Student: How does a binder grip a largely helical patch where exposed hydrophobic side chains sit among lysines and arginines? The target is a bacterial HicA family toxin from a type II toxin-antitoxin system, and the binder is a nanobody, numbered sequentially.

Target: MKVWRLLAKAIRGPGSCRFAEIQILVEALGFRLSRVAGSHHIYTHPGIPEIVNLQDVKGMAKAYQVRQVLKLMRRYNLTLESHE

Starting nanobody: EVQLVESGGGVVQPGGSLRLSCAASGFTLGRNNMYWYRQAAGIERELIAAIFRLGILAYVDSVKGRFTISRDNSENTMYLQMNSLRAEDTGLYYCAREGPSNVELSDSGDDIDSWGQGTLVTVSS

Backbone model:
């Protein structure tokens, strides 16, 4: 399924991910967009106290924000929702 | 000189369990994204489970809760514990090492750099 491809891409190269791709990934992990403040897209997860901040920089995600998502995924043992 | 050797397949009744092993040589298993694929007769190989090098695990819905992927870095070996086996789990099970970083991971395995020979799992009553 395509979300596994996004996860693999993010692990291989956090600095080469498009903003839209990381939005799909965090939503597949259960995060939901809570608010937009300037360039900042703030996502929350009902089971996790931390927020995820994503910024769209000319269509690309910031590498450190991608790494923060991966850290949260690992810390809370989040799984991808996938069918096939 | 990279080699992946699967073992642990066999014939089992529905509801039974099997533990598959993938012994790796020629590379460090724990430094690579590693995958399990399976292939039923007449169907394309399907990606079913992953252990990413950061320790992140992923499963397709059809095996989630029943299968557990793990690794033992001291033995350079990856495992797939399969519980609550069903007839539709019958097939040839392959372990696979991630391909080049510039190629997207494929559900059918086109991006995979190394495959094992496969180990057969038959679930029949």

Tutor: Every structure and change in binding here is computed, not measured.

Student: In the binder's CDR1, Y35 only grazes target A8. Should Y35R be avoided?

Tutor: Not necessarily; it's predicted to be neutral, so the starting design remains the current lead. Arginine lies against target W4 but near the like-charged R12. Binder D111 gains a salt bridge to that R12, while binder A50, A58 and V60 leave W4, so gains and losses may cancel.

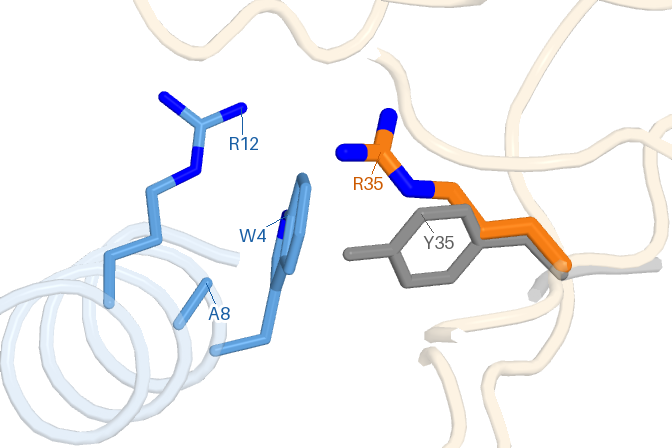
Y35R beside target W4, A8 and R12, with the old side chain gray, the new one orange and target residues blue. Throughout, dashed lines are the polar contacts of just the one model drawn; the text goes by what most predictions agree on, which may be fewer bonds.

Student: L54 in CDR2 touches target I11 and L70, and its backbone hydrogen-bonds to R74. How should L54M rank against the current lead?

Tutor: Level in predicted binding, so leucine stays. Methionine, similarly hydrophobic, preserves all those contacts.

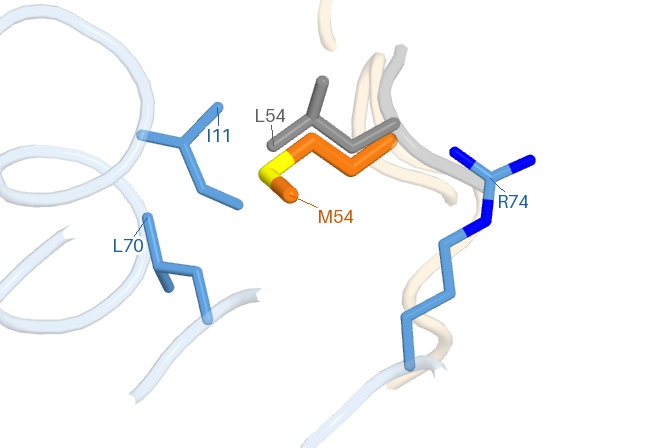
L54M with target I11, L70 and R74.

Student: A58 in CDR2 rests on target W4. Is A58Y an improvement?

Tutor: Yes, a predicted improvement, and it becomes the current lead. Tyrosine keeps target W4 and reaches L80, while binder D107 gains a hydrogen bond to W4. The ring probably covers hydrophobic surface that a methyl group cannot span.

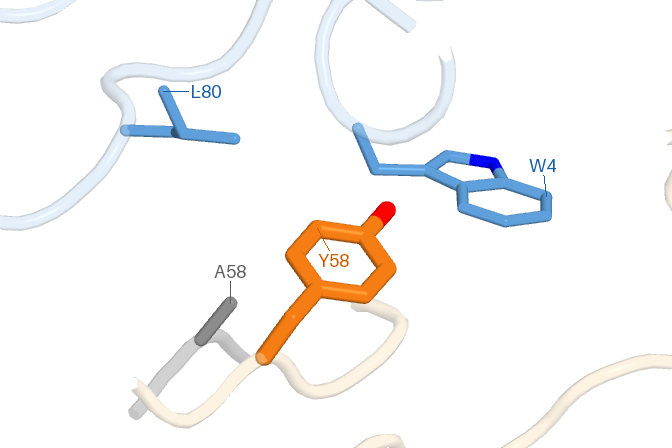
A58Y with target W4 and L80.

Student: F52 in CDR2 sits against target L7, A8 and I11. Should F52V be avoided?

Tutor: Yes, predicted binding drops sharply. No reliable pose emerges, but valine is plausibly too short to cover this hydrophobic helix face.

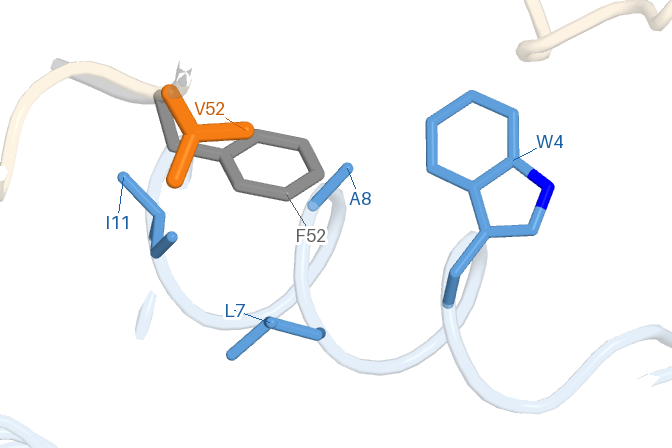
F52V with target W4, L7, A8 and I11.

Student: I56, in the same loop, contacts target M73 and R74. Where does I56R rank?

Tutor: Far below the current lead in predicted binding. Its placement is uncertain, though a positive charge seems ill suited to a nonpolar spot beside a target arginine.

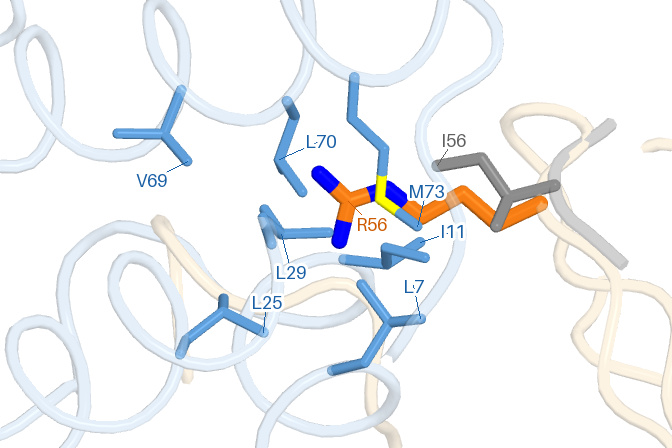
I56R laid onto the earlier pose, near target L7, I11, L70 and M73.

Student: Is F52L an improvement on the phenylalanine's fit against target L7, A8 and I11?

Tutor: No, it's a predicted step backward. Leucine reaches all three, but binder L54 loses its hydrogen bond to target R74, and binder D107 its salt bridge to target K2. A broad, flat ring may seat the binder better than a branched chain.

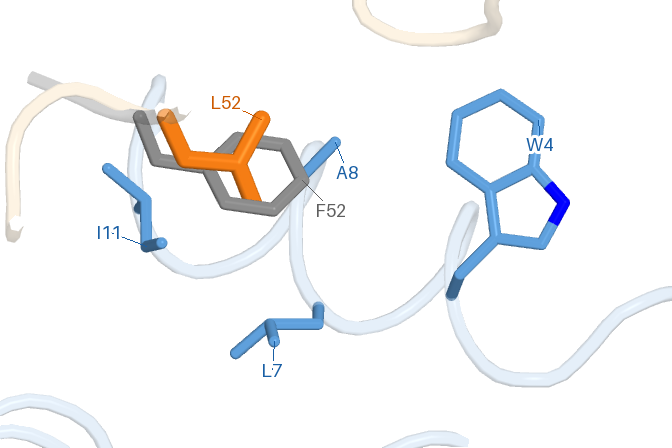
F52L with target W4, L7, A8 and I11.

Student: Should F52M with Y58F be avoided? They replace that same ring and the tyrosine lying on target W4 and L80.

Tutor: Yes, expected binding falls steeply, with no dependable pose. The other substitutions at 52 make methionine the likelier culprit, but this pair cannot separate the effects.

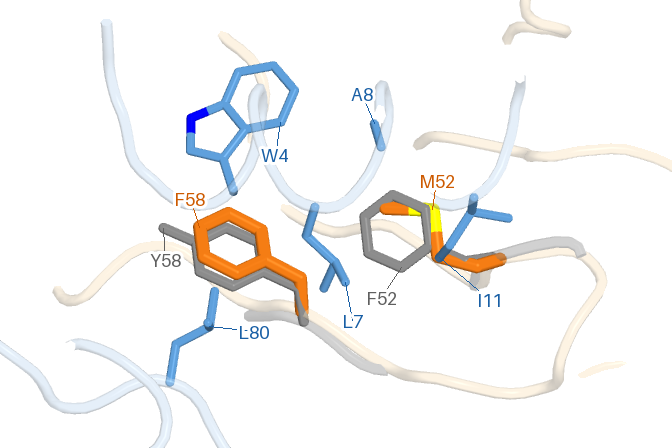
F52M and Y58F with target W4, L7, A8, I11 and L80.

Student: N32 in CDR1 has no stable contact, while L105 in CDR3 meets target R5 through packing and a backbone hydrogen bond. How does N32Y with L105V rank?

Tutor: Above the current lead in the predictions, so both carry forward. Valine touches target K9, Y32 has no lasting partner, and binder D107 loses its salt bridge to target K2. These contacts don't explain the gain.

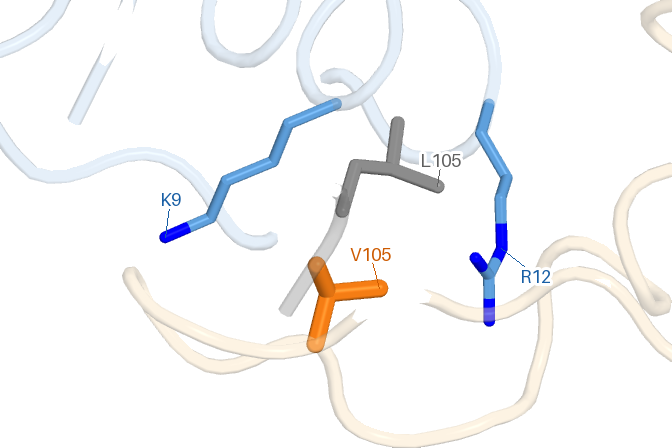
L105V near target K9 and R12, with the old binder laid onto the new pose.

Student: L54 now touches target I11, L70 and R74, and G109 in CDR3 brushes target R5. Is L54Y with G109Y an improvement?

Tutor: No, modelled binding weakens. Y54 loses target L70 and the backbone hydrogen bond to R74, while Y109 finds no steady contact. Binder R53 and I56 also lose contacts with target I11, suggesting that the bulkier ring unsettles CDR2.

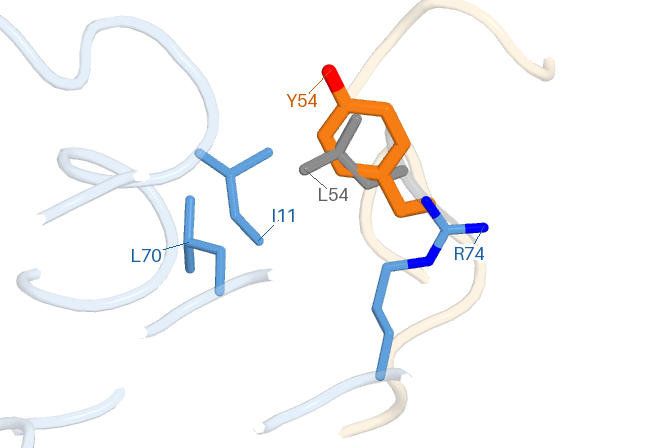
L54Y with target I11, L70 and R74.

Student: R53 in CDR2 hydrogen-bonds to the backbone of target I11, and V103 in CDR3 skims target R12. Should R53L with V103L be avoided?

Tutor: Not necessarily; the pair is predicted to be neutral and isn't kept. L53 leans on target I11, and L103 on target K9 and S16, perhaps offsetting the lost hydrogen bond.

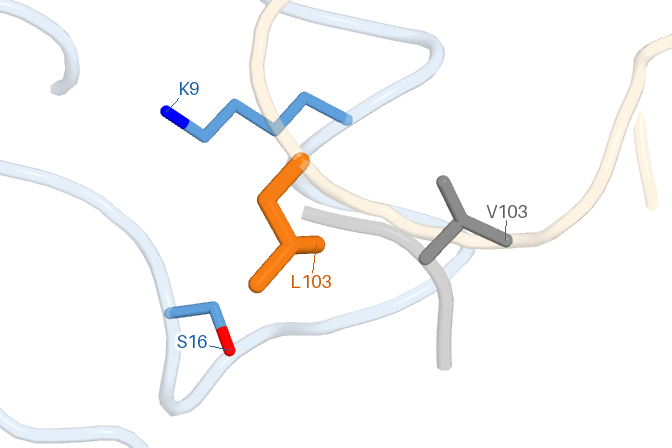
V103L near target K9 and S16, with the old binder laid onto the new pose.

Student: How does Y58F with P100D, V103W and D107Y rank? Y58 covers target W4 and L80; in CDR3, P100 and V103 graze target R12, and D107 touches target M1.

Tutor: Below the current lead in computed binding. F58 retains both partners and Y107 meets target K9, but D100 and W103 make no stable contact. Losing the hydroxyl or proline's rigidity could matter, though no substitution can be singled out.

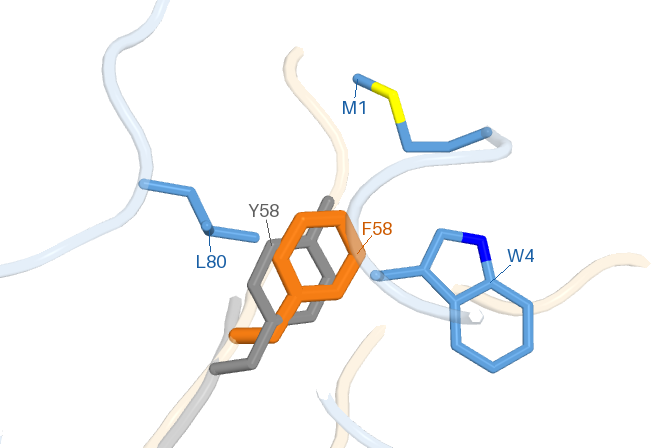
Y58F with target M1, W4 and L80.

Student: Is N33H with R53L, N102S and D111F an improvement? N33 in CDR1 lightly touches target A8, I11 and R12, and R53 bonds to the target's I11 backbone. In CDR3, N102 has no steady partner and D111 brushes target R12.

Tutor: Yes, a predicted improvement, and all four enter the current lead. H33 hydrogen-bonds to the backbone of target A8 and nestles against A8 and I11, while F111 lies on target W4 and R5. L53 hardly reaches target I11, and S102 remains unengaged. The two new rings are plausible contributors, but neither is tested alone.

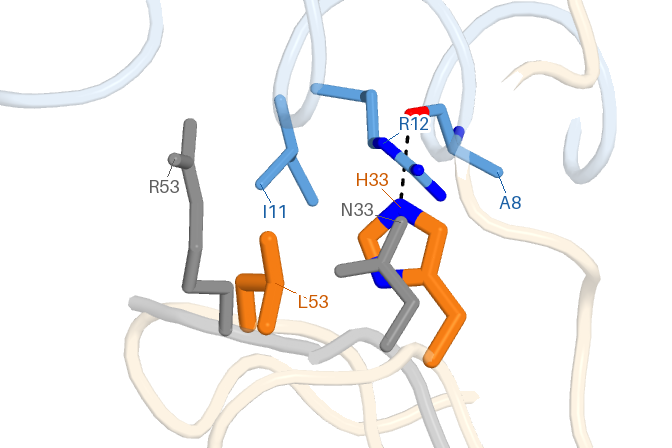
N33H and R53L with target A8, I11 and R12.

Student: P100 makes a backbone hydrogen bond to target R12, which binder S101 just grazes. Should P100G with S101E be avoided?

Tutor: Yes, predicted binding drops. Glycine keeps the bond, but glutamate finds no lasting partner despite the nearby positive charge. Replacing proline with glycine may make CDR3 too flexible.

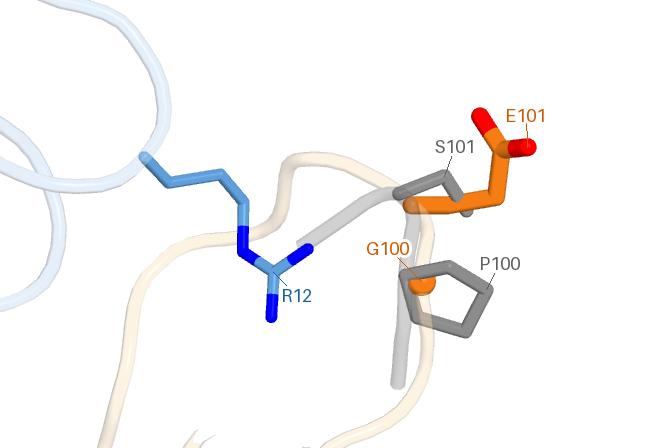
P100G and S101E with target R12.

Student: V103 now lacks a steady contact. Where does V103L alone rank?

Tutor: Level with the current lead in the predictions, so valine stays. Leucine reaches target R12, but binder V105 and S106 lose contacts with target R5, possibly an even trade.

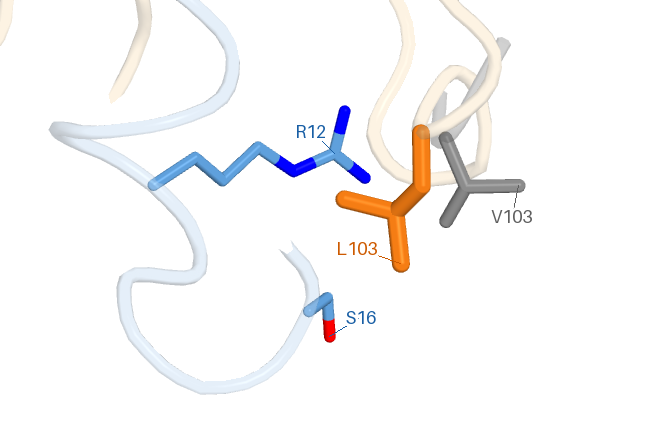
V103L with target R12 and S16.

Student: L54 contacts target I11 and R74, and F111 covers target W4 and R5. Is L54W with F111R an improvement?

Tutor: No, it's a predicted step backward. Tryptophan keeps target R74 but loses I11. Arginine gives up the phenylalanine's packing and sits near target R12. Lost hydrophobic contact and charge repulsion may both contribute.

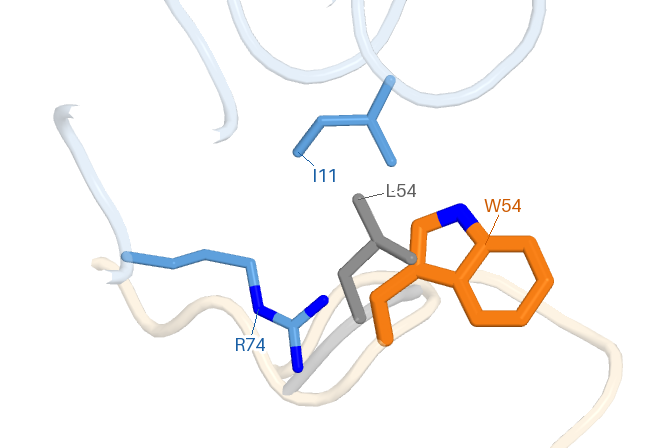
L54W with target I11 and R74.

Student: Should Y58R with F111M be avoided? Both existing rings touch target W4, with Y58 also on target L80 and F111 on target R5.

Tutor: Yes, predicted binding drops greatly, and the pose shifts. R58 still touches target W4 and hydrogen-bonds to the L78 backbone, but loses L80. M111 merely skims target R5, and binder Y35 slips off W4. Removing both rings probably dismantles the aromatic packing around that tryptophan.

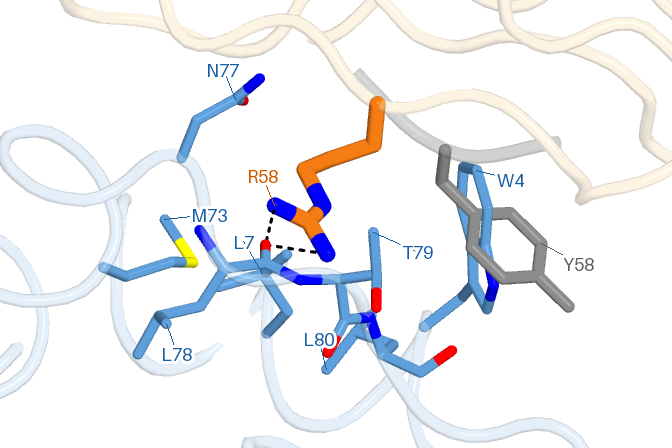
Y58R with target residues including W4, L78 and L80.

Student: How does S101D rank, given the serine's glancing contact with target R12?

Tutor: Level in expected binding, so serine stays. Aspartate forms no stable salt bridge. Binder G99 loses its hydrogen bond to target R12, and binder V105 its contact with target R5, without evident cost.

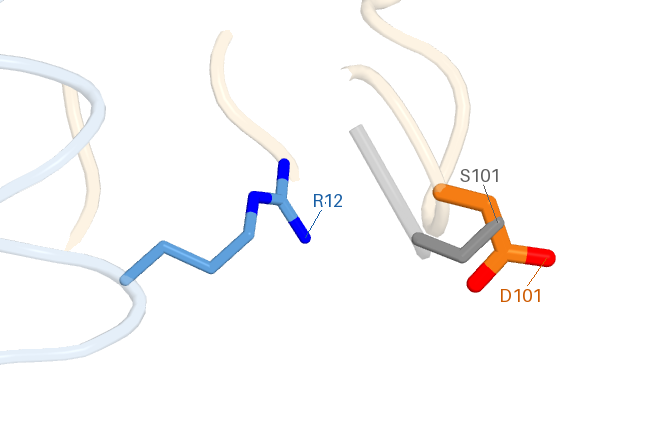
S101D with target R12.

Student: Which design is best overall?

Tutor: The one carrying N32Y, N33H, R53L, A58Y, N102S, L105V and D111F. It is predicted to bind far better than the start, with moderate confidence in its interface.

Final nanobody: EVQLVESGGGVVQPGGSLRLSCAASGFTLGRYHMYWYRQAAGIERELIAAIFLLGILYYVDSVKGRFTISRDNSENTMYLQMNSLRAEDTGLYYCAREGPSSVEVSDSGDFIDSWGQGTLVTVSS

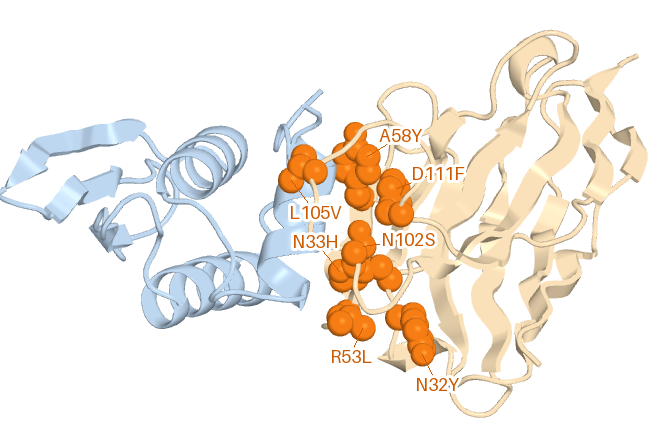
The final complex, with the target pale blue, the binder pale orange and side chains that differ from the start as orange spheres.

Student: What does this target want from a binder?

Tutor: The predictions favor a hydrophobic CDR2: phenylalanine at 52 against target L7, A8 and I11, isoleucine at 56 by target M73, leucine or methionine at 54, and tyrosine at 58 spanning target W4 and L80. They also favor H33 bonding to the target backbone and F111 beside target W4, although that evidence comes from a combined variant.

The target's R5 and R12 are held through backbone hydrogen bonds and packing, and variants adding acids at binder 100 or 101 bring no predicted gain. The predictions argue against smaller side chains at 52 and arginine at 56 and, less certainly because they come in pairs, against bulky aromatics at 54 and replacing the rings at 58 and 111 with nonaromatic side chains.